Q: The target is a YrhB domain-containing protein from Micrococcales.

Target sequence: MIDAQQARATATEALGQLEQELGVPLALWEGDPEVEPVADHGDVWVVSWNSVEYLQTRDFYKQQLVGPIAIPKDGSGWFVLGTALPVAEELQEWRAATGRPSR

Starting binder: SRRRRYLLVRFRVRLDNGKEVPVFAIIPADNEARARRAMERAEEYAEELIRRLREEAKKEGKVIRRAVISKEVIGAGEQ

Here is the predicted structure of the unmutated complex.
Amino acid sequence: MIDAQQARATATEALGQLEQELGVPLALWEGDPEVEPVADHGDVWVVSWNSVEYLQTRDFYKQQLVGPIAIPKDGSGWFVLGTALPVAEELQEWRAATGRPSR
Amino acid sequence: SRRRRYLLVRFRVRLDNGKEVPVFAIIPADNEARARRAMERAEEYAEELIRRLREEAKKEGKVIRRAVISKEVIGAGEQ
């Protein structure tokens, strides 16, 4: 089972990969009292992130249109959630598609 | 089971005042309907950027007469 600290490490690794592909520095959404950077959604951790520039400046024009990183607690591997639906609904689509119980 | 596929898309908003704002999006590629919804969301965001840039220019006494949104797939992957 993946705990919160392991989820943070996995998300950091995922951001390293995405950063190389996108050419933009990325970071976890830390230091914001209104954002829980590693959130517990039962069977999955949901990790918030964006570009370093947006997180440091909060400049609207630097915000990237990305979903959080989802990390299943069973260790099956991370993926990025879509942005079209609220997080809970995106997770329900993932659960249905992968044979996991609804929540 | 199956890995989820995605596309990395870069949107560029270019204005006739020379300003350019690049934004990236991650578009699910494993389902056509989800891909369409995510692209629509990204396009709505680009239109919002244009609206905000026009308002900022207006505060400086300038009018932006043209705005162009371009899209480029810059990568693809599986998760």

A: All structures and effects on binding here are a model's predictions, presumably reasonable guesses, and none is a measurement.

Q: Is F24W predicted to be harmful or helpful?

A: Harmful, apparently. Binder Phe24, on the second strand, rests against target Leu22, Val24, Leu26, Gln64 and Val66, while its backbone hydrogen-bonds to Gln64 and Leu65. With tryptophan, the model finds no reliable binding arrangement. The larger ring may not fit.

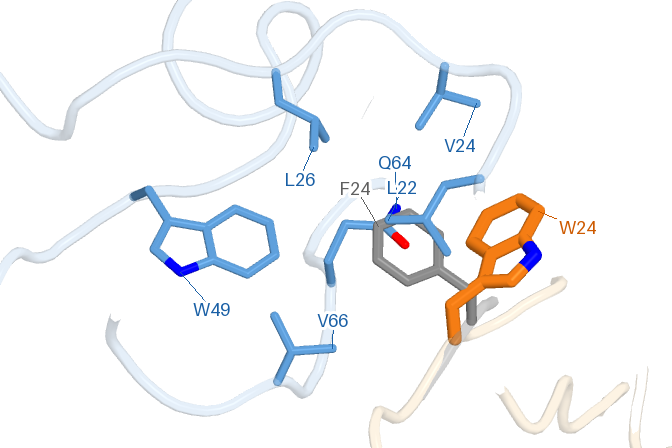
Close-up of F24W near target Leu22, Val24 and Gln64, with the old side chain gray, the new one orange and target residues blue. Here and below, any dashes link polar atoms that lie close in one sampled model; the text goes by what most predictions agree on, which may be fewer bonds.

Q: Is F24L+R52I expected to retain less affinity than the running best?

A: Yes, it is predicted to retain less. Binder Arg52, on the helix, lies against target Phe60 and Tyr61 and makes a backbone hydrogen bond to Tyr61. With it and Phe24 replaced, the docking is uncertain, and either mutation could be responsible.

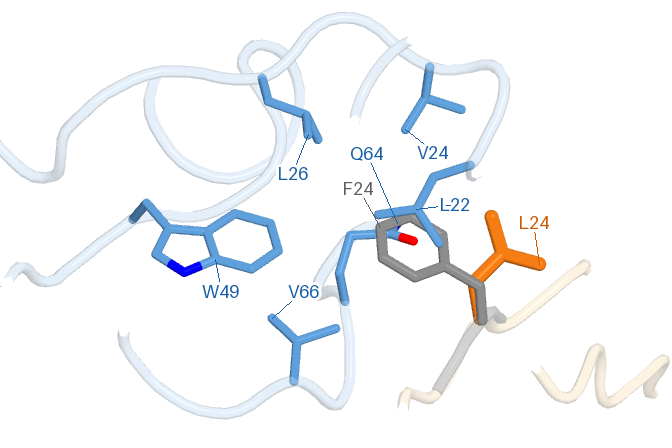
Close-up of F24L with target Leu22, Val24 and Gln64.

Q: True or false: L53D is predicted to bind less tightly than the running best.

A: True; modelled binding is weaker. The binder's helical Leu53 leans on target Tyr61, and the mutant has no dependable placement. A charge is probably a poor substitute for a hydrophobic contact with that ring.

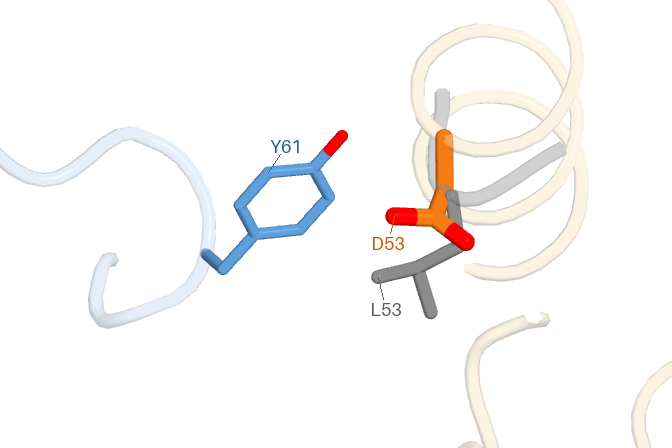
Close-up of L53D with target Tyr61.

Q: Do the predictions make F24I+R41M harmful or helpful?

A: Harmful, it seems. Binder Arg41, on the helix, only grazes target Leu65 and Thr83, so Phe24 has more contact to lose. But the mutant cannot be placed with confidence, and the two effects are inseparable.

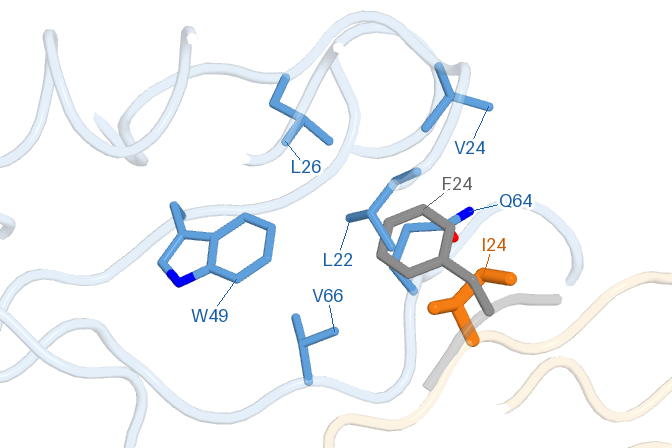
Close-up of F24I with target Leu22, Val24 and Val66.

Q: Does R52M retain less predicted affinity than the running best?

A: Yes, it retains less, and its position on the target becomes uncertain. Methionine is long and flexible like arginine, but lacks the flat, polar tip, which may matter beside target Phe60 and Tyr61.

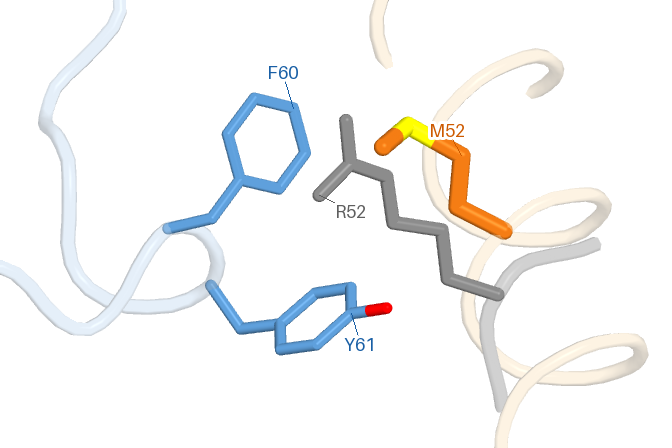
Close-up of R52M with target Phe60 and Tyr61.

Q: True or false: P22I+R52H should bind less tightly than the running best.

A: False; it is predicted to bind more tightly and becomes the running best. Binder His52 keeps arginine's contacts with target Phe60 and Tyr61. On the second strand, binder Pro22 brushes target Gln64, whereas Ile22 makes no lasting contact. Binder Phe24 also stops nestling against target Leu26, Gln64 and Val66. The contacts don't explain the gain, though histidine may suit the aromatic pair and isoleucine generally suits strands better than proline.

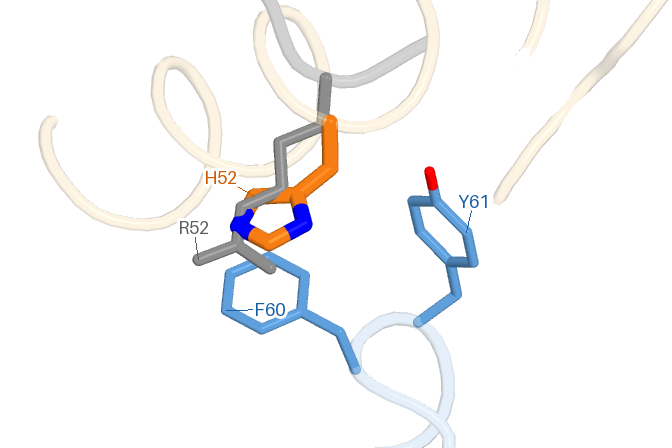
Close-up of R52H with target Phe60 and Tyr61.

Q: Is R34F+Y45V modelled as harmful or helpful?

A: Very harmful, apparently. On the binder's helix, Arg34 forms salt bridges with target Glu90 and Glu93, and Tyr45 touches target Leu65. The mutant has no trustworthy docking. Phenylalanine cannot pair with those charges, but valine may be as much to blame.

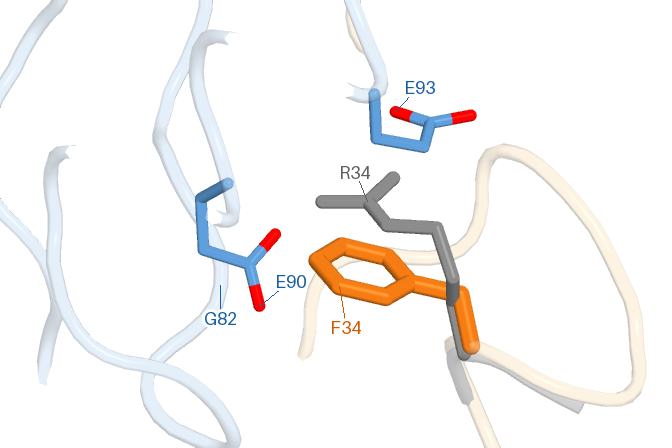
Close-up of R34F, laid onto the earlier design's pose, with target Gly82, Glu90 and Glu93.

Q: Is F11R+L53V computed to retain less affinity than the running best?

A: Yes, far less in the prediction. Binder Phe11, on the first strand, sits against target Leu65, and binder Leu53 against target Tyr61. One hydrophobic group becomes charged and the other shrinks, and either could explain why no clear complex emerges.

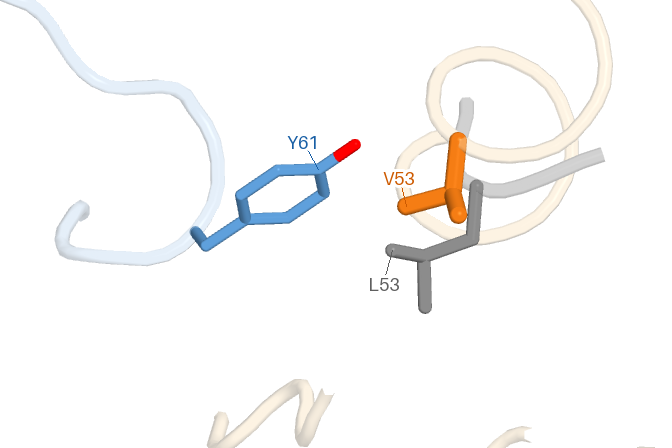
Close-up of L53V with target Tyr61.

Q: True or false: L8K+F24I is expected to bind less tightly than the running best.

A: True; predicted binding is much weaker, with no settled arrangement. Binder Leu8, on the first strand, touches target Glu21 and Leu22, and binder Phe24 touches target Leu22 and Val24. Disturbing both contacts with Leu22 may be costly, even though lysine could in principle pair with Glu21.

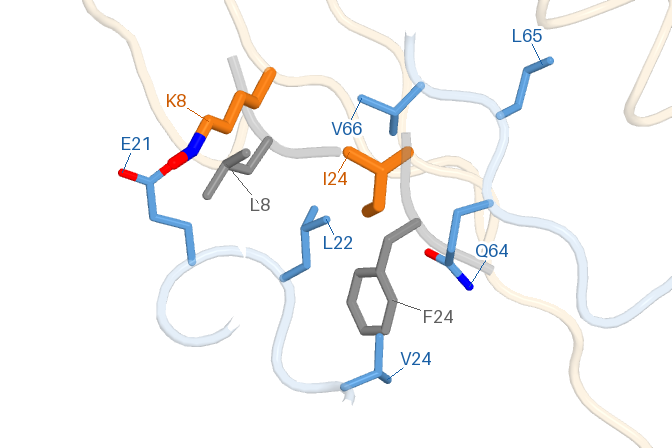
Close-up of F24I and L8K with target Glu21, Leu22 and Val24.

Q: Is F24N predicted to harm or help?

A: It apparently helps, and becomes the running best. Binder Asn24 gives up target Val24 but keeps its contact with Leu22 and its backbone pairing with Leu65, and its side chain hydrogen-bonds to Gln64. Binder Arg10 also gains a hydrogen bond to target Leu22's backbone. A compact polar group seems to suit this spot better than a hydrophobic ring.

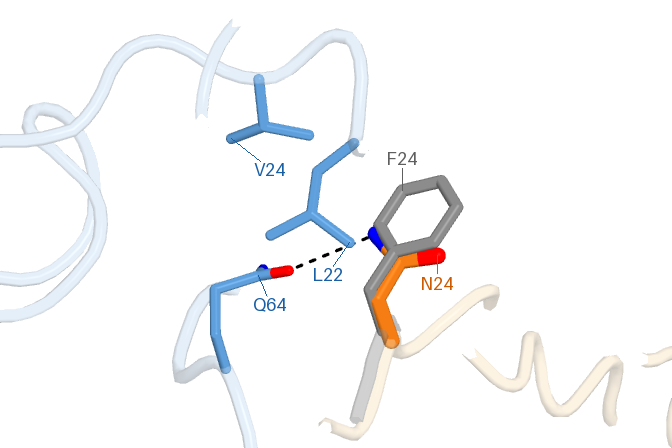
Close-up of F24N with target Leu22, Val24 and Gln64.

Q: Does Y45F+E48P retain less modelled affinity than the running best?

A: Yes, much less. Binder Tyr45 now hydrogen-bonds to target Phe60's backbone and lies against Phe60 and Leu65, while Phe45 only skims Leu65. Binder Pro48 loses glutamate's contact with Phe60. Binder Ile26, Arg41 and Asp or Glu residues need a stable frame to reach the target, and here Ile26 loses its backbone pairing with target Leu65, Arg41 its contact with Thr83, and Glu56 its hydrogen bond to Tyr61. Proline may distort the helix, although the missing hydroxyl could contribute.

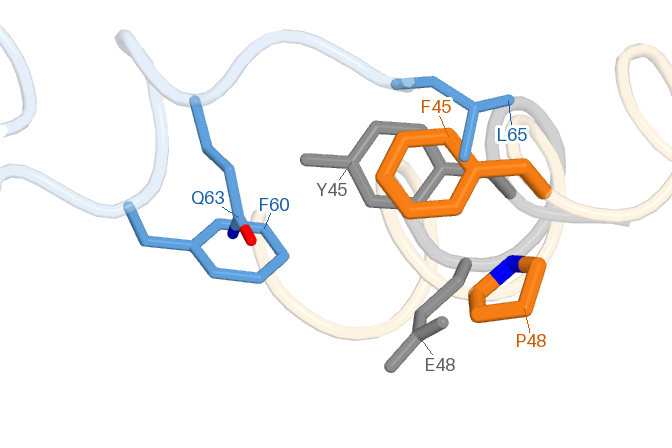
Close-up of Y45F and E48P with target Phe60, Gln63 and Leu65.

Q: True or false: Y45F+L53Y is predicted to bind less tightly than the running best.

A: True; computed binding is far weaker. Binder Phe45 contacts target Phe60, Gln63 and Leu65 but cannot make tyrosine's hydrogen bond. Binder Tyr53 still meets target Tyr61, yet binder Val21 and Glu56 both lose that residue. The larger ring may crowd them out, though neither mutation is isolated.

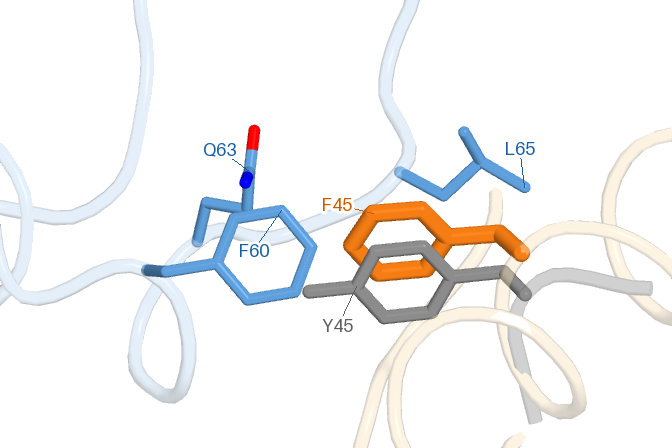
Close-up of Y45F with target Phe60, Gln63 and Leu65.

Q: Is Q79W expected to be harmful or helpful?

A: Harmful, apparently. Gln79, ending the binder's third strand, touches target Trp78 and Phe79, and tryptophan adds Val80. However, binder Tyr6 loses target Gln17 and Leu18, and binder Ile26 also loses Leu18. The local gain seems to cost the fit against that target helix.

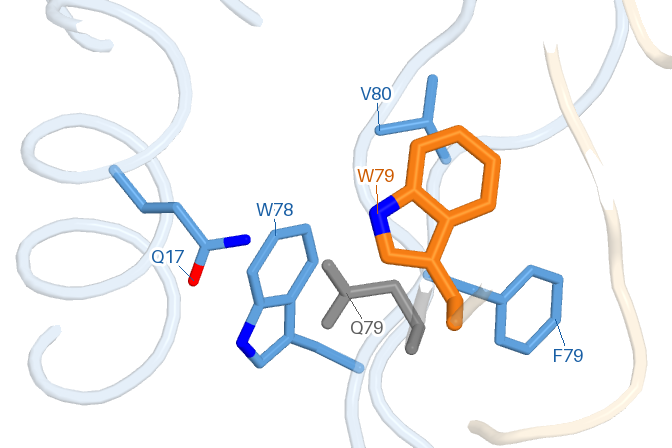
Close-up of Q79W with target Gln17, Trp78, Phe79 and Val80.

Q: Does V21L+E56D retain less predicted affinity than the running best?

A: No, it holds more, and is the new running best. Binder Leu21, on the second strand, and Asp56, on the helix, keep their predecessors' contacts with target Tyr61, including the hydrogen bond from position 56. Binder Arg37 gains target Ala84, while binder Arg34 loses its salt bridge to Glu93. The fit around Tyr61 may be snugger, but the contacts give no clear reason.

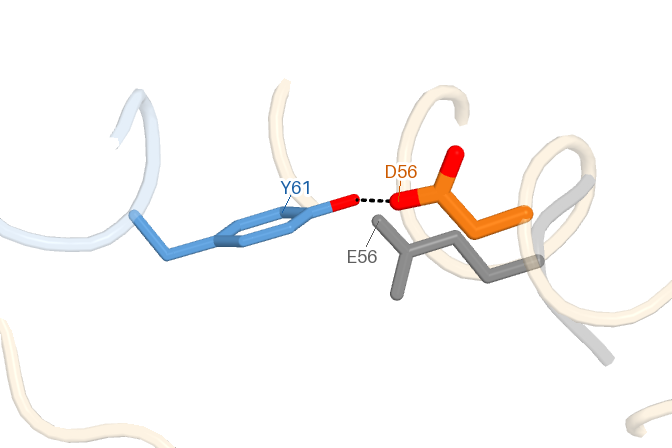
Close-up of E56D with target Tyr61.

Q: True or false: N24K+R37K is modelled to bind less tightly than the running best.

A: True; it is predicted to bind far less tightly. Binder Lys24 loses asparagine's hydrogen bonds to target Gln64 and bonds to Leu22's backbone instead, which binder Arg10 no longer does. On the helix, binder Arg37 lies against target Ala84 and Leu85 and forms a salt bridge with Glu93, whereas lysine hardly reaches Ala84. Both losses may matter.

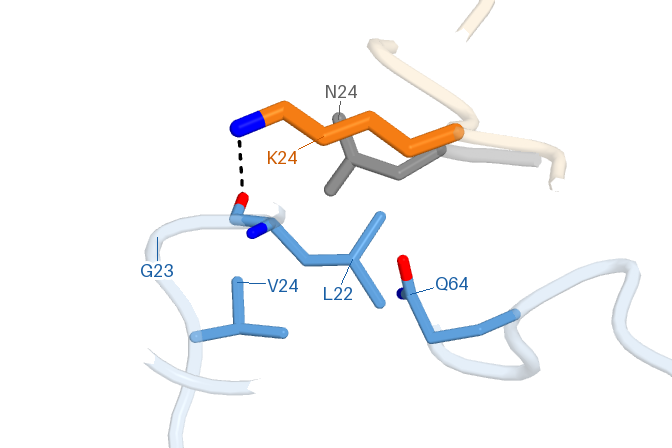
Close-up of N24K with target Leu22, Gly23, Val24 and Gln64.

Q: Is A38D+Y45D harmful or helpful in the predictions?

A: Helpful, apparently, so it becomes the running best. Binder Ala38, on the helix, scarcely meets target Ala84, but aspartate hydrogen-bonds to the backbones of Thr83 and Ala84, despite the nearby negative charge of Glu90. Binder Asp45 keeps target Leu65 and loses Phe60. Binder Glu48 also loses Phe60, and Ile26 its backbone pairing with Leu65. In return, binder Tyr6 rests on target Glu21, Pro28 reaches Leu81, and Glu78 makes a backbone hydrogen bond to Gln17. Asp38's bonds plausibly help, but the credit cannot be divided.

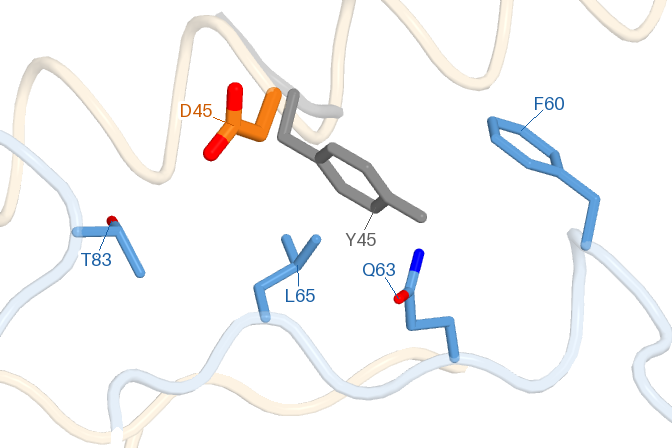
Close-up of Y45D with target Phe60, Gln63, Leu65 and Thr83.

Q: Is H52Y expected to retain less affinity than the running best?

A: No, predicted affinity is about the same, so histidine stays. Binder Tyr52 makes the same contacts with target Phe60 and Tyr61. Arginine, histidine and tyrosine all offer a flat group with polar atoms, which may be what isoleucine and methionine lack here.

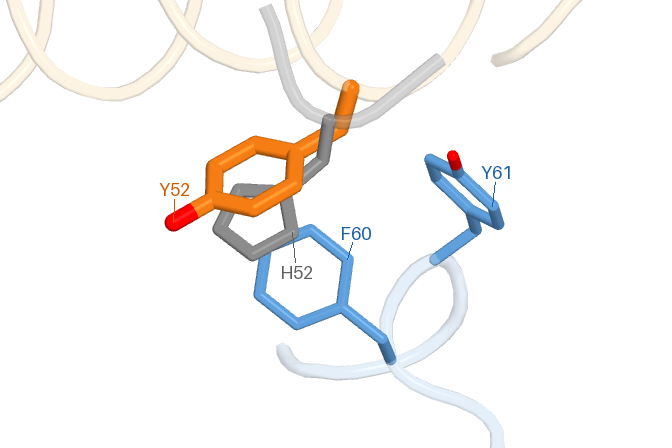
Close-up of H52Y with target Phe60 and Tyr61.

Q: True or false: L8P+R34I is predicted to bind less tightly than the running best.

A: False; modelled binding is roughly equal, and the running best stands. Binder Pro8 largely withdraws from target Glu21 and Leu22. Binder Ile34 trades the Glu90 salt bridge for contact with target Glu93. Binder Tyr6 gains target Trp78, while binder Glu78 loses Gln17 and Gln79 loses Trp78 and Phe79. The lost contacts seem dispensable here, unless gains offset them.

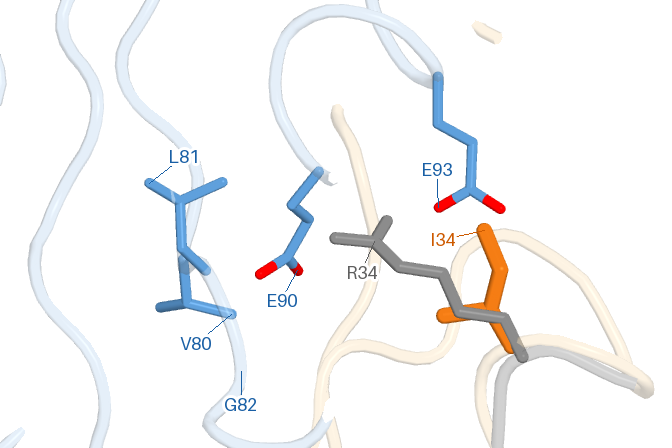
Close-up of R34I with target Val80, Glu90 and Glu93.

Q: Is L8P+L21V predicted to be harmful or helpful?

A: Neither, apparently, and it is not kept. Binder Pro8 again makes only faint contact, with the same shifts at binder Tyr6, Glu78 and Gln79. Binder Val21 touches target Tyr61 as leucine does, and binder Arg34 gains a hydrogen bond to target Val80's backbone. Either hydrophobic residue seems adequate at position 21.

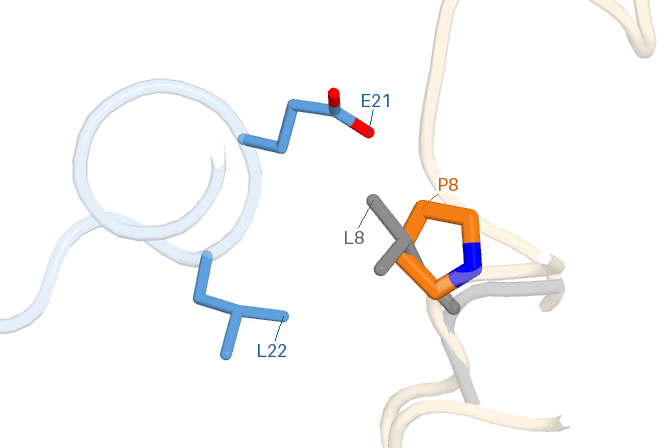
Close-up of L8P with target Glu21 and Leu22.

Q: Which design is best overall?

A: The one carrying V21L+P22I+F24N+A38D+Y45D+R52H+E56D. It is predicted to bind far better than the starting binder, with a confidently modelled interface.

Final binder: SRRRRYLLVRFRVRLDNGKELIVNAIIPADNEARARRDMERAEEDAEELIRHLREDAKKEGKVIRRAVISKEVIGAGEQ

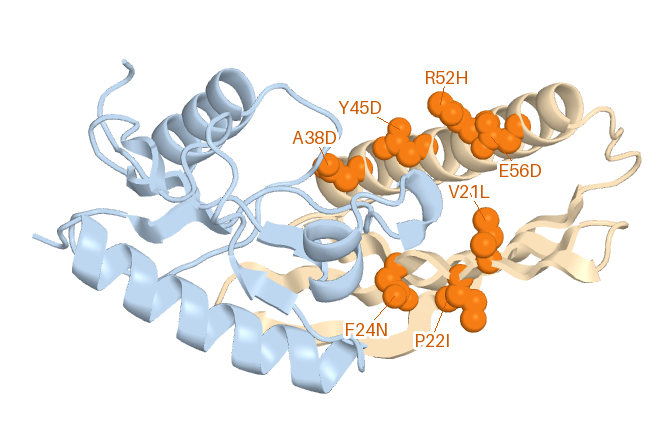
The whole final complex, with the target pale blue, the binder pale orange and side chains that differ from the start as orange spheres.

Q: What does this target want from a binder?

A: The predictions favor a strand paired with target Leu65's backbone, with asparagine at binder position 24 to hydrogen-bond to Gln64. Hydrophobic binder residues surround it: Phe11 and Val23 against target Leu65, and Ile26 against Leu18, Leu22, Trp49, Val66 and Val80.

Around target Phe60 and Tyr61, they favor histidine or tyrosine at binder position 52, leucine at 53, leucine or valine at 21, and an acidic hydrogen-bond partner at 56. Near target Thr83, Ala84 and Glu93, they favor binder Arg37 and Asp38, the latter supported only together with Asp45. Binder positions 8 and 34 appear more forgiving, though that depends on the substitution and its companions.

The predictions argue against tryptophan at binder position 24 or 79, methionine at 52 and aspartate at 53. Proline at 48, phenylalanine or valine at 45, lysine at 24 or 37, and leucine or isoleucine at 24 are also suspect, though each is seen only alongside another mutation.